Researcher: The binder covers a long helical face of the target, a phasin domain-containing protein from Nitrobacteraceae.

Target: MAAKRAAETKAAMAVVSFDKQLKHARELVTEGRRLLHAANRNLSVGNVLVRRTHQRLTDTEAYFRRTRPVIRPAGR

Starting binder: MSLKKQLKKFKKAHKPVSKAIRDADEFLDEYSDSDDSEEQKEYLREDREALKNLRKALGKNIKALKRMLKKR

Here is the predicted structure of the unmutated complex.
Amino acid sequence: MAAKRAAETKAAMAVVSFDKQLKHARELVTEGRRLLHAANRNLSVGNVLVRRTHQRLTDTEAYFRRTRPVIRPAGR
Amino acid sequence: MSLKKQLKKFKKAHKPVSKAIRDADEFLDEYSDSDDSEEQKEYLREDREALKNLRKALGKNIKALKRMLKKR
Repeated sequence: MAAKRAAETKAAMAVVSFDKQLKHARELVTEGRRLLHAANRNLSVGNVLVRRTHQRLTDTEAYFRRTRPVIRPAGR
Repeated sequence: MSLKKQLKKFKKAHKPVSKAIRDADEFLDEYSDSDDSEEQKEYLREDREALKNLRKALGKNIKALKRMLKKR
């Protein structure tokens, strides 16, 4: 009776340990997925910001060209 | 796409972000003595700061992903 209960307890503890390992592995996959989503979102925002900055640079330069004469060195 | 390829993609984004920051810096420096278009200059300063913050955040994302890759 005691040996049978000891074996049953050891088996139950092994199942709990394996379940903890599976849970940990799943948590790592979930966390990795979340990190990838955050990085992709930042990349998308970055692409938008780069395009907006260059558009604003272009617009501002065109504004200066329209409202300020281009002054060239003597000999134009 | 594998994790290594995604990391490469994120690392490659650093170049165009840094270039946009430099382009904004150069424009603001070139026209620093102009008192015209102060509103447009302020928008460019805001963009520059947003790009710097985005670059920092992307760097943190890359670090965290590298750390996850090593845990395997």

What is that surface like?

Modeller: It runs from a leucine-rich patch around target Leu35, past Asn42 and Val50, to Arg52, Arg56 and the aromatic Tyr63 and Phe64. The binder lays two helices along it. All structures and binding changes here are computed, not measured. Each trial edits the best binder so far, the reference.

Researcher: Take Y43D/N61L. Binder Tyr43 rests against target Arg56, while Asn61 touches target Ala39 and hydrogen-bonds to Asn42. Is the variant a stronger binder than the reference?

Modeller: No, it is predicted to be far weaker, with no reliable placement. Leucine cannot make that hydrogen bond, though either edit could be responsible.

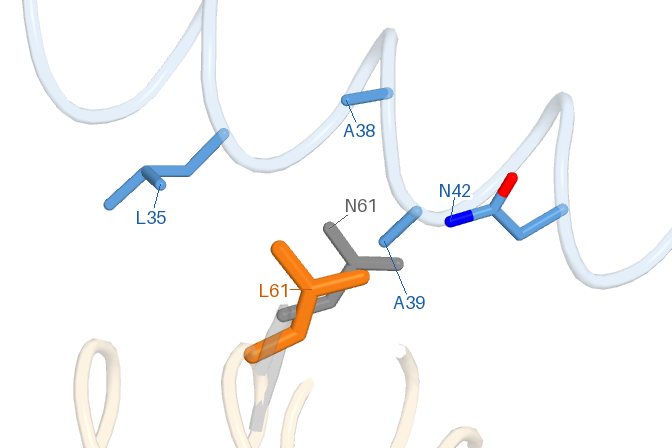
N61L near target Leu35, Ala38, Ala39 and Asn42, with the old side chain gray, the new one orange and target residues blue. These views use one predicted model apiece and draw its polar contacts as dashes; the discussion ignores those that don't recur across predictions.

Researcher: N61L/A64K pairs that Asn61 edit with one at binder Ala64, which touches target Leu35. Does the modelled complex tighten or loosen?

Modeller: It loosens greatly, leaving the pose uncertain. Suspicion falls on the recurring N61L, but a charged lysine may also suit Leu35 poorly.

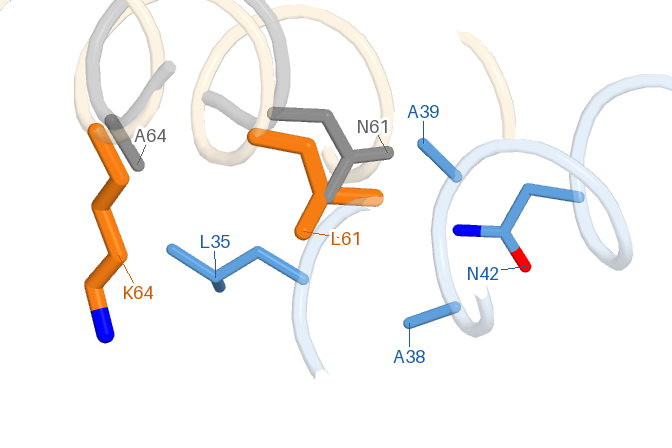
N61L/A64K beside target Leu35, Ala38, Ala39 and Asn42.

Researcher: Y43D/A57E changes binder Tyr43, against target Arg56, and Ala57, which grazes target Asn42. Is it predicted to bind more strongly?

Modeller: Yes, it appears to, and becomes the reference. Asp43 still meets Arg56, and Glu57 only brushes Asn42. Added negative charge may suit this arginine-rich target. Tolerance of Asp43 here further implicates N61L in the first trial.

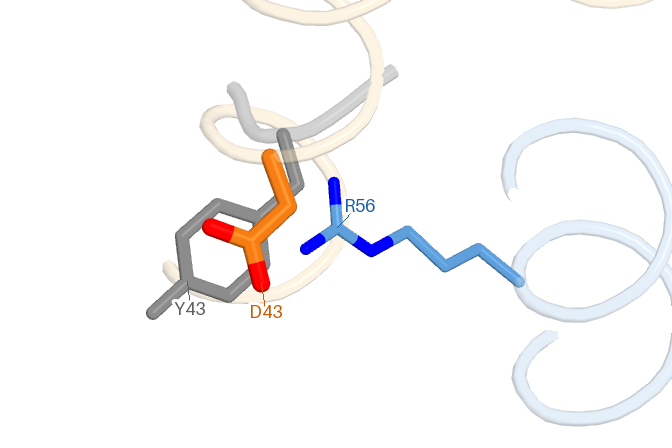
Y43D beside target Arg56.

Researcher: Binder Gln6 touches target Leu36, Ala24 skims Thr53 and Leu57, and Leu51 sits against Leu49, Val50 and Thr53. If I introduce Q6T/A24T/L51Y, does binding go down?

Modeller: Yes, predicted binding drops sharply, with no dependable pose. Tyrosine may be too bulky for Leu51's place, although the threonines could contribute.

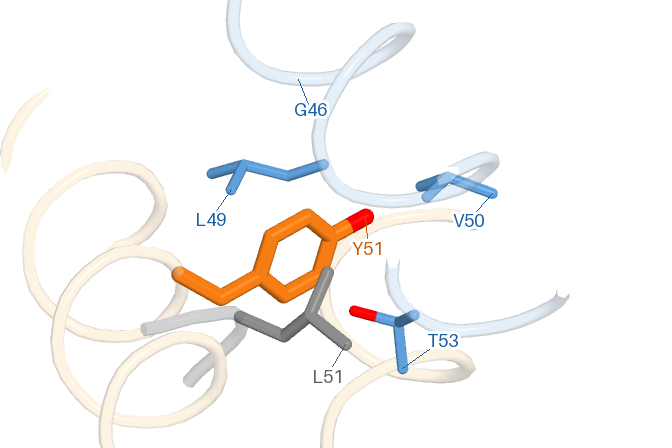
L51Y with target Gly46, Leu49, Val50 and Thr53.

Researcher: A24W/D47E alters that lightly engaged Ala24 and binder Asp47, which salt-bridges target Arg52 and Arg56 and hydrogen-bonds to Thr53. Is this a stronger binder?

Modeller: No, it is modelled as weaker. Trp24 presses against target Thr53 and Leu57. Glu47 keeps the salt bridges but loses the hydrogen bond, and binder Asp43 gains a bridge to Arg56. However, binder Lys9, Phe10 and Ala20 all lose contacts, suggesting that the added bulk shifts the first helix.

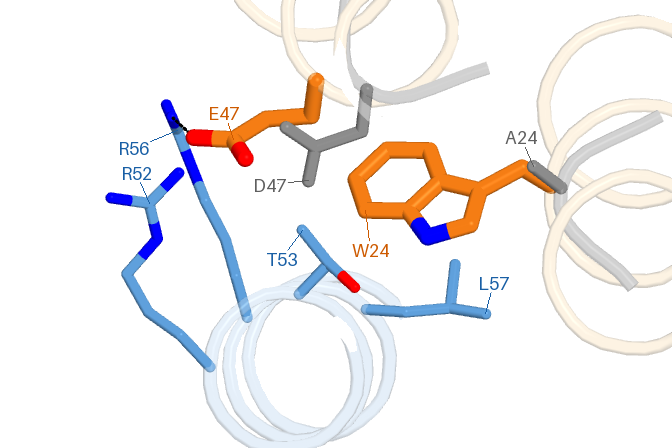
D47E and A24W with target Arg52, Thr53, Arg56 and Leu57.

Researcher: In P16M/A20D/D47E, binder Pro16 grazes target Val50, Ala20 rests on it, and Asp47 pairs with the arginines. Does the complex tighten or loosen?

Modeller: The prediction is much looser, without a settled pose. Glu47 still allowed a pose before, so I suspect Asp20, a charge facing a nonpolar valine.

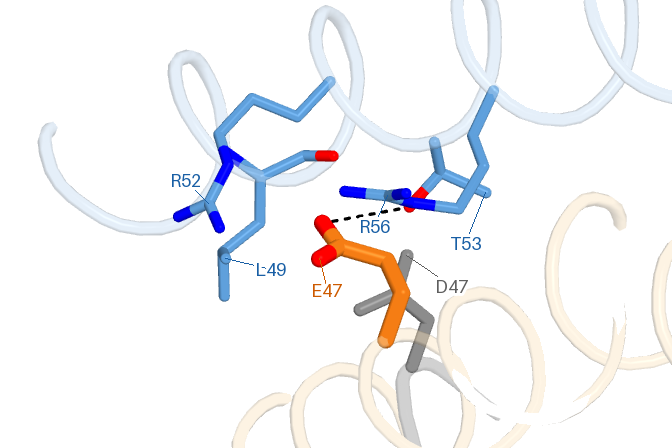
D47E with target Leu49, Arg52, Thr53 and Arg56.

Researcher: L44V/L54M/L65I replaces binder leucines: Leu44 meets target Leu57; Leu54 meets Asn42, Val45, Gly46 and Leu49; Leu65 meets Leu35 and Leu36. Is stronger binding predicted?

Modeller: No, it appears weaker. Val44 still reaches Leu57, but Met54 keeps only Asn42 and Val45, and Ile65 merely skims Leu36 and Ala39. Shape probably matters as well as hydrophobicity.

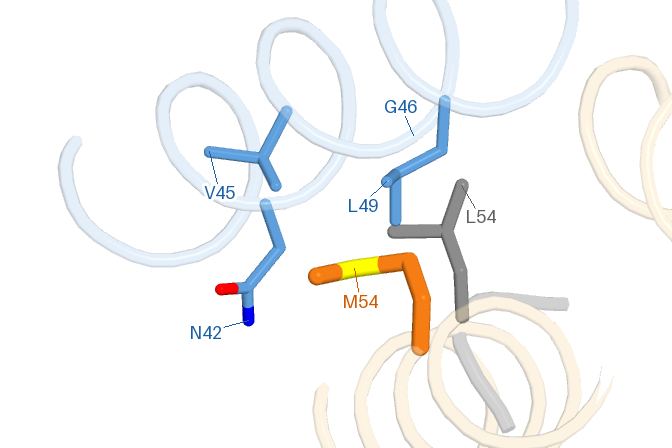
L54M with target Asn42, Val45, Gly46 and Leu49.

Researcher: Binder Leu44 lies against target Leu57, and Ala50 against Leu49. With L44Y/A50Y, does binding go down?

Modeller: Yes, steeply in the prediction, and the placement becomes unreliable. The large rings may hold the helices away from the target.

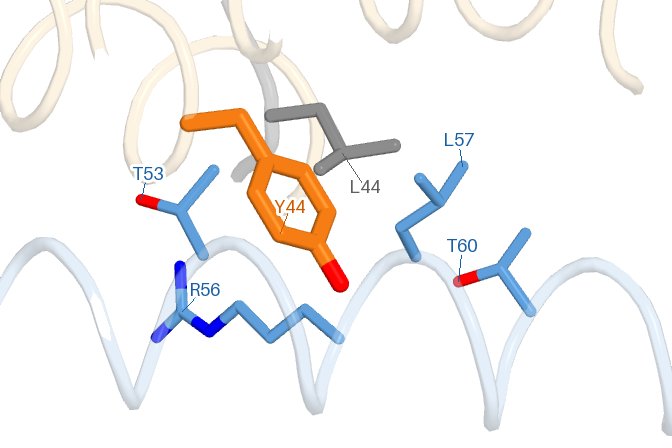
L44Y with target Thr53, Arg56, Leu57 and Thr60.

Researcher: F10Y/L44K/L51E changes binder Phe10, which covers target Leu36, Ala39, Asn40 and Leu43, plus Leu44 and Leu51, at target Leu57 and around Val50. Is it a stronger binder?

Modeller: No, far weaker as computed, with no trustworthy pose. Every edit adds polarity at a largely nonpolar contact, where shedding water is probably costly.

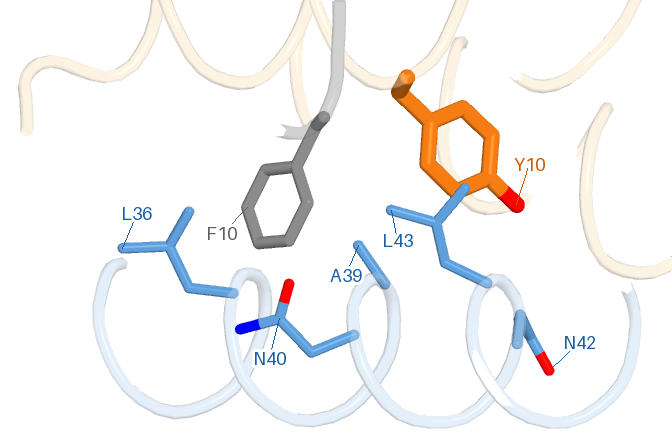
F10Y with target Leu36, Ala39, Asn40, Asn42 and Leu43.

Researcher: Binder Lys9 hydrogen-bonds to target Asn40 and touches Leu43, while Asp47 bridges the arginines. Does K9M/D47Q tighten or loosen the complex?

Modeller: It loosens the modelled complex greatly, leaving its arrangement in doubt. Methionine lacks lysine's hydrogen-bond donor and glutamine lacks aspartate's charge; either loss might matter.

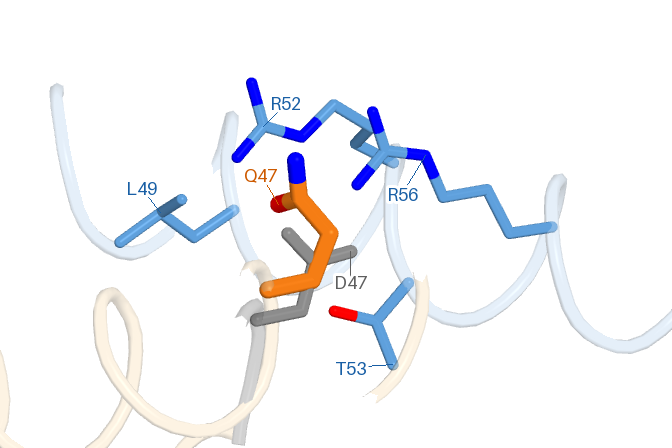
D47Q, laid onto the earlier design's pose, with target Leu49, Arg52, Thr53 and Arg56.

Researcher: K9Y/P16I changes that same lysine and binder Pro16, at the edge of target Val50. Is it predicted to bind more strongly?

Modeller: No, it appears to bind much more weakly, with no clear pose. Replacing Lys9 again hints that its bond to Asn40 matters, though Ile16 remains a suspect.

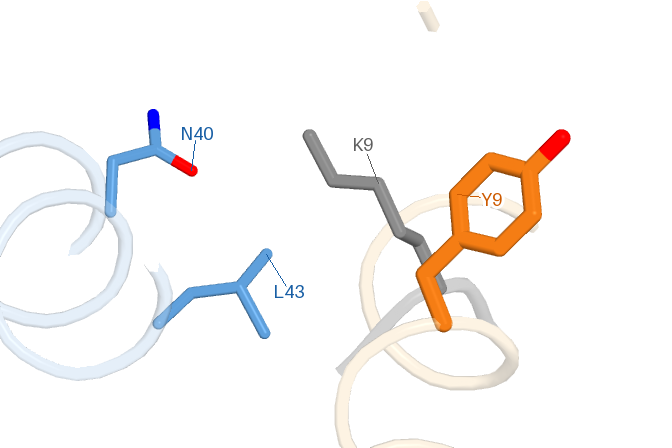
K9Y with target Asn40 and Leu43.

Researcher: Binder Leu51 nestles against target Leu49, Val50 and Thr53, and Ala64 against Leu35. If I introduce L51Y/A64Y, does binding go down?

Modeller: Yes, predicted binding falls a long way, and no convincing pose emerges. Crowding is plausible at either site.

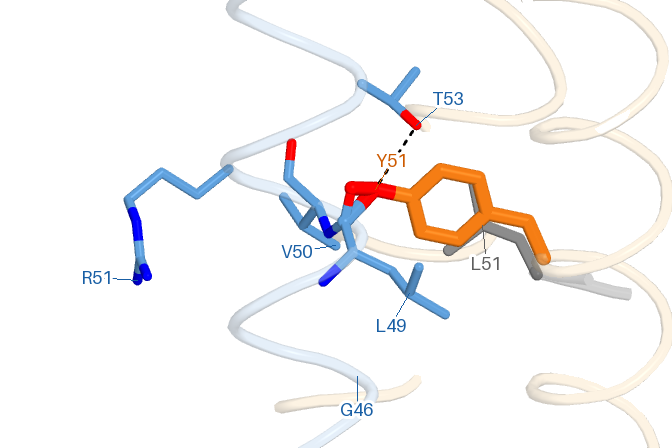
L51Y with target Gly46, Leu49, Val50, Arg51 and Thr53.

Researcher: D47N/L65M edits binder Asp47, at the target arginines, and Leu65, on target Leu35 and Leu36. Is this variant stronger than the reference?

Modeller: No, it is predicted to be far weaker, its position unresolved. Asparagine keeps aspartate's size without its charge, so lost salt bridges are a likely cause, though Met65 may contribute.

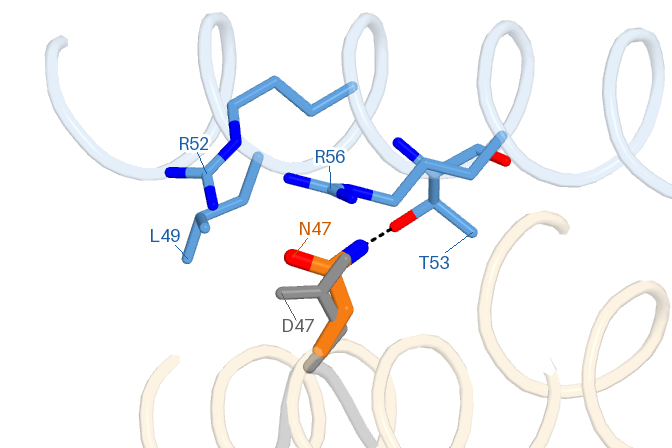
D47N with target Leu49, Arg52, Thr53 and Arg56.

Researcher: Binder Leu54 contacts target Asn42, Val45, Gly46 and Leu49, while Arg72 has no lasting target contact. Does L54N/R72M tighten or loosen the complex?

Modeller: It tightens the modelled complex, giving a new reference. Asn54 hydrogen-bonds to the backbone of target Asn42, which leucine and methionine side chains cannot do. Met72 stays unengaged, but removing a positive charge might also help.

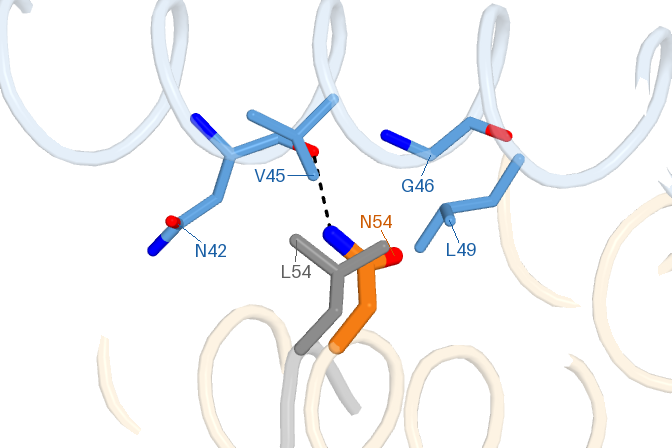
L54N with target Asn42, Val45, Gly46 and Leu49.

Researcher: Binder Val17 brushes target Val50, and Ser37, in the loop, touches target Phe64. Is V17Y/S37L predicted to bind more strongly?

Modeller: No, it appears to bind more weakly. Tyr17 gains a hydrogen bond to the target's Asn42 backbone and meets Gly46 and Val50, but Leu37 leaves Phe64 and only grazes Thr60. Losing that aromatic contact may outweigh the gains.

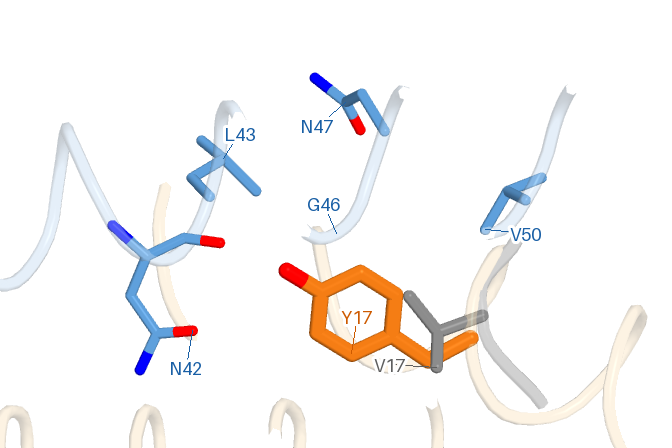
V17Y with target Asn42, Leu43, Gly46, Asn47 and Val50.

Researcher: Binder Lys15 has no persistent target contact, and Met68 lies across target Leu28, Glu31, Gly32 and Leu35. With K15R/M68V, does binding go down?

Modeller: No, predicted binding holds about steady, and the reference stays. Arg15 remains unengaged, and Val68 only skims the same patch. Binder Met72 now reaches Leu28, perhaps compensating.

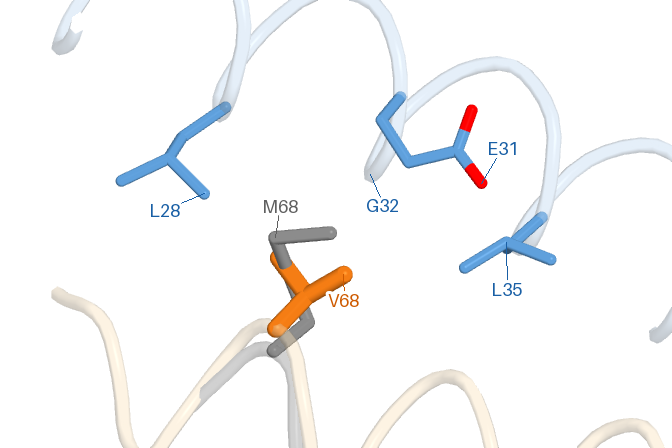
M68V with target Leu28, Glu31, Gly32 and Leu35.

Researcher: In P16F/A24V/S37A, binder Pro16 grazes target Val50, Ala24 grazes Thr53 and Leu57, and Ser37 touches Phe64. Is it a stronger binder?

Modeller: Yes, it is predicted to be stronger and becomes the reference. Phe16 settles against Val50, Val24 still touches lightly, and Ala37 meets both Tyr63 and Phe64. Binder Ala13 gains target Leu43, and Asp43 and Leu44 gain a salt bridge and a contact with Arg56, though Asp47 loses its hydrogen bond to Thr53. Better nonpolar packing and removing a helix-disrupting proline may both help, but no edit is isolated.

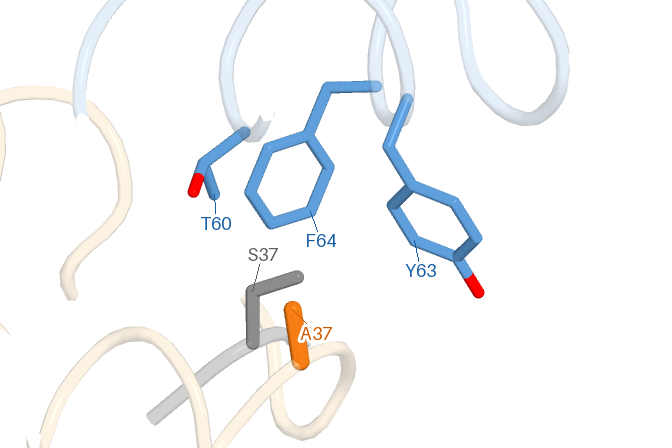
S37A with target Thr60, Tyr63 and Phe64.

Researcher: Which design is best overall?

Modeller: That one, carrying P16F/A24V/S37A/Y43D/L54N/A57E/R72M. It is predicted to bind far better than the starting design, with a confidently modelled interface.

Final binder: MSLKKQLKKFKKAHKFVSKAIRDVDEFLDEYSDSDDAEEQKEDLREDREALKNNRKELGKNIKALKRMLKKM

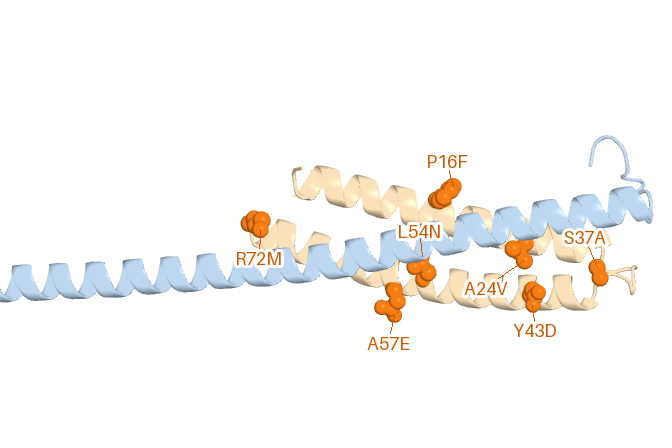
The final complex, with the target pale blue, the binder pale orange and side chains that differ from the start as orange spheres.

Researcher: What does this target want from a binder?

Modeller: Edits always came in groups, so individual preferences are inferred. The predictions favor well-fitting nonpolar residues along the helix: binder Phe10 and Leu65 around target Leu36, Phe16, Ala20 and Leu51 around Val50, and Leu44 at Leu57. Binder Phe27 and Tyr31, never varied, cover target Phe64 alongside a small residue at 37.

They also favor aspartates at binder positions 43 and 47 facing the target's arginines, Lys9 bonding to target Asn40, and asparagines at 54 and 61 bonding to the backbone of target Asn42 and to that residue, respectively. They argue against neutralizing Asp47, putting charges into nonpolar contacts, or placing large rings at binder positions 24, 44, 50, 51 and 64.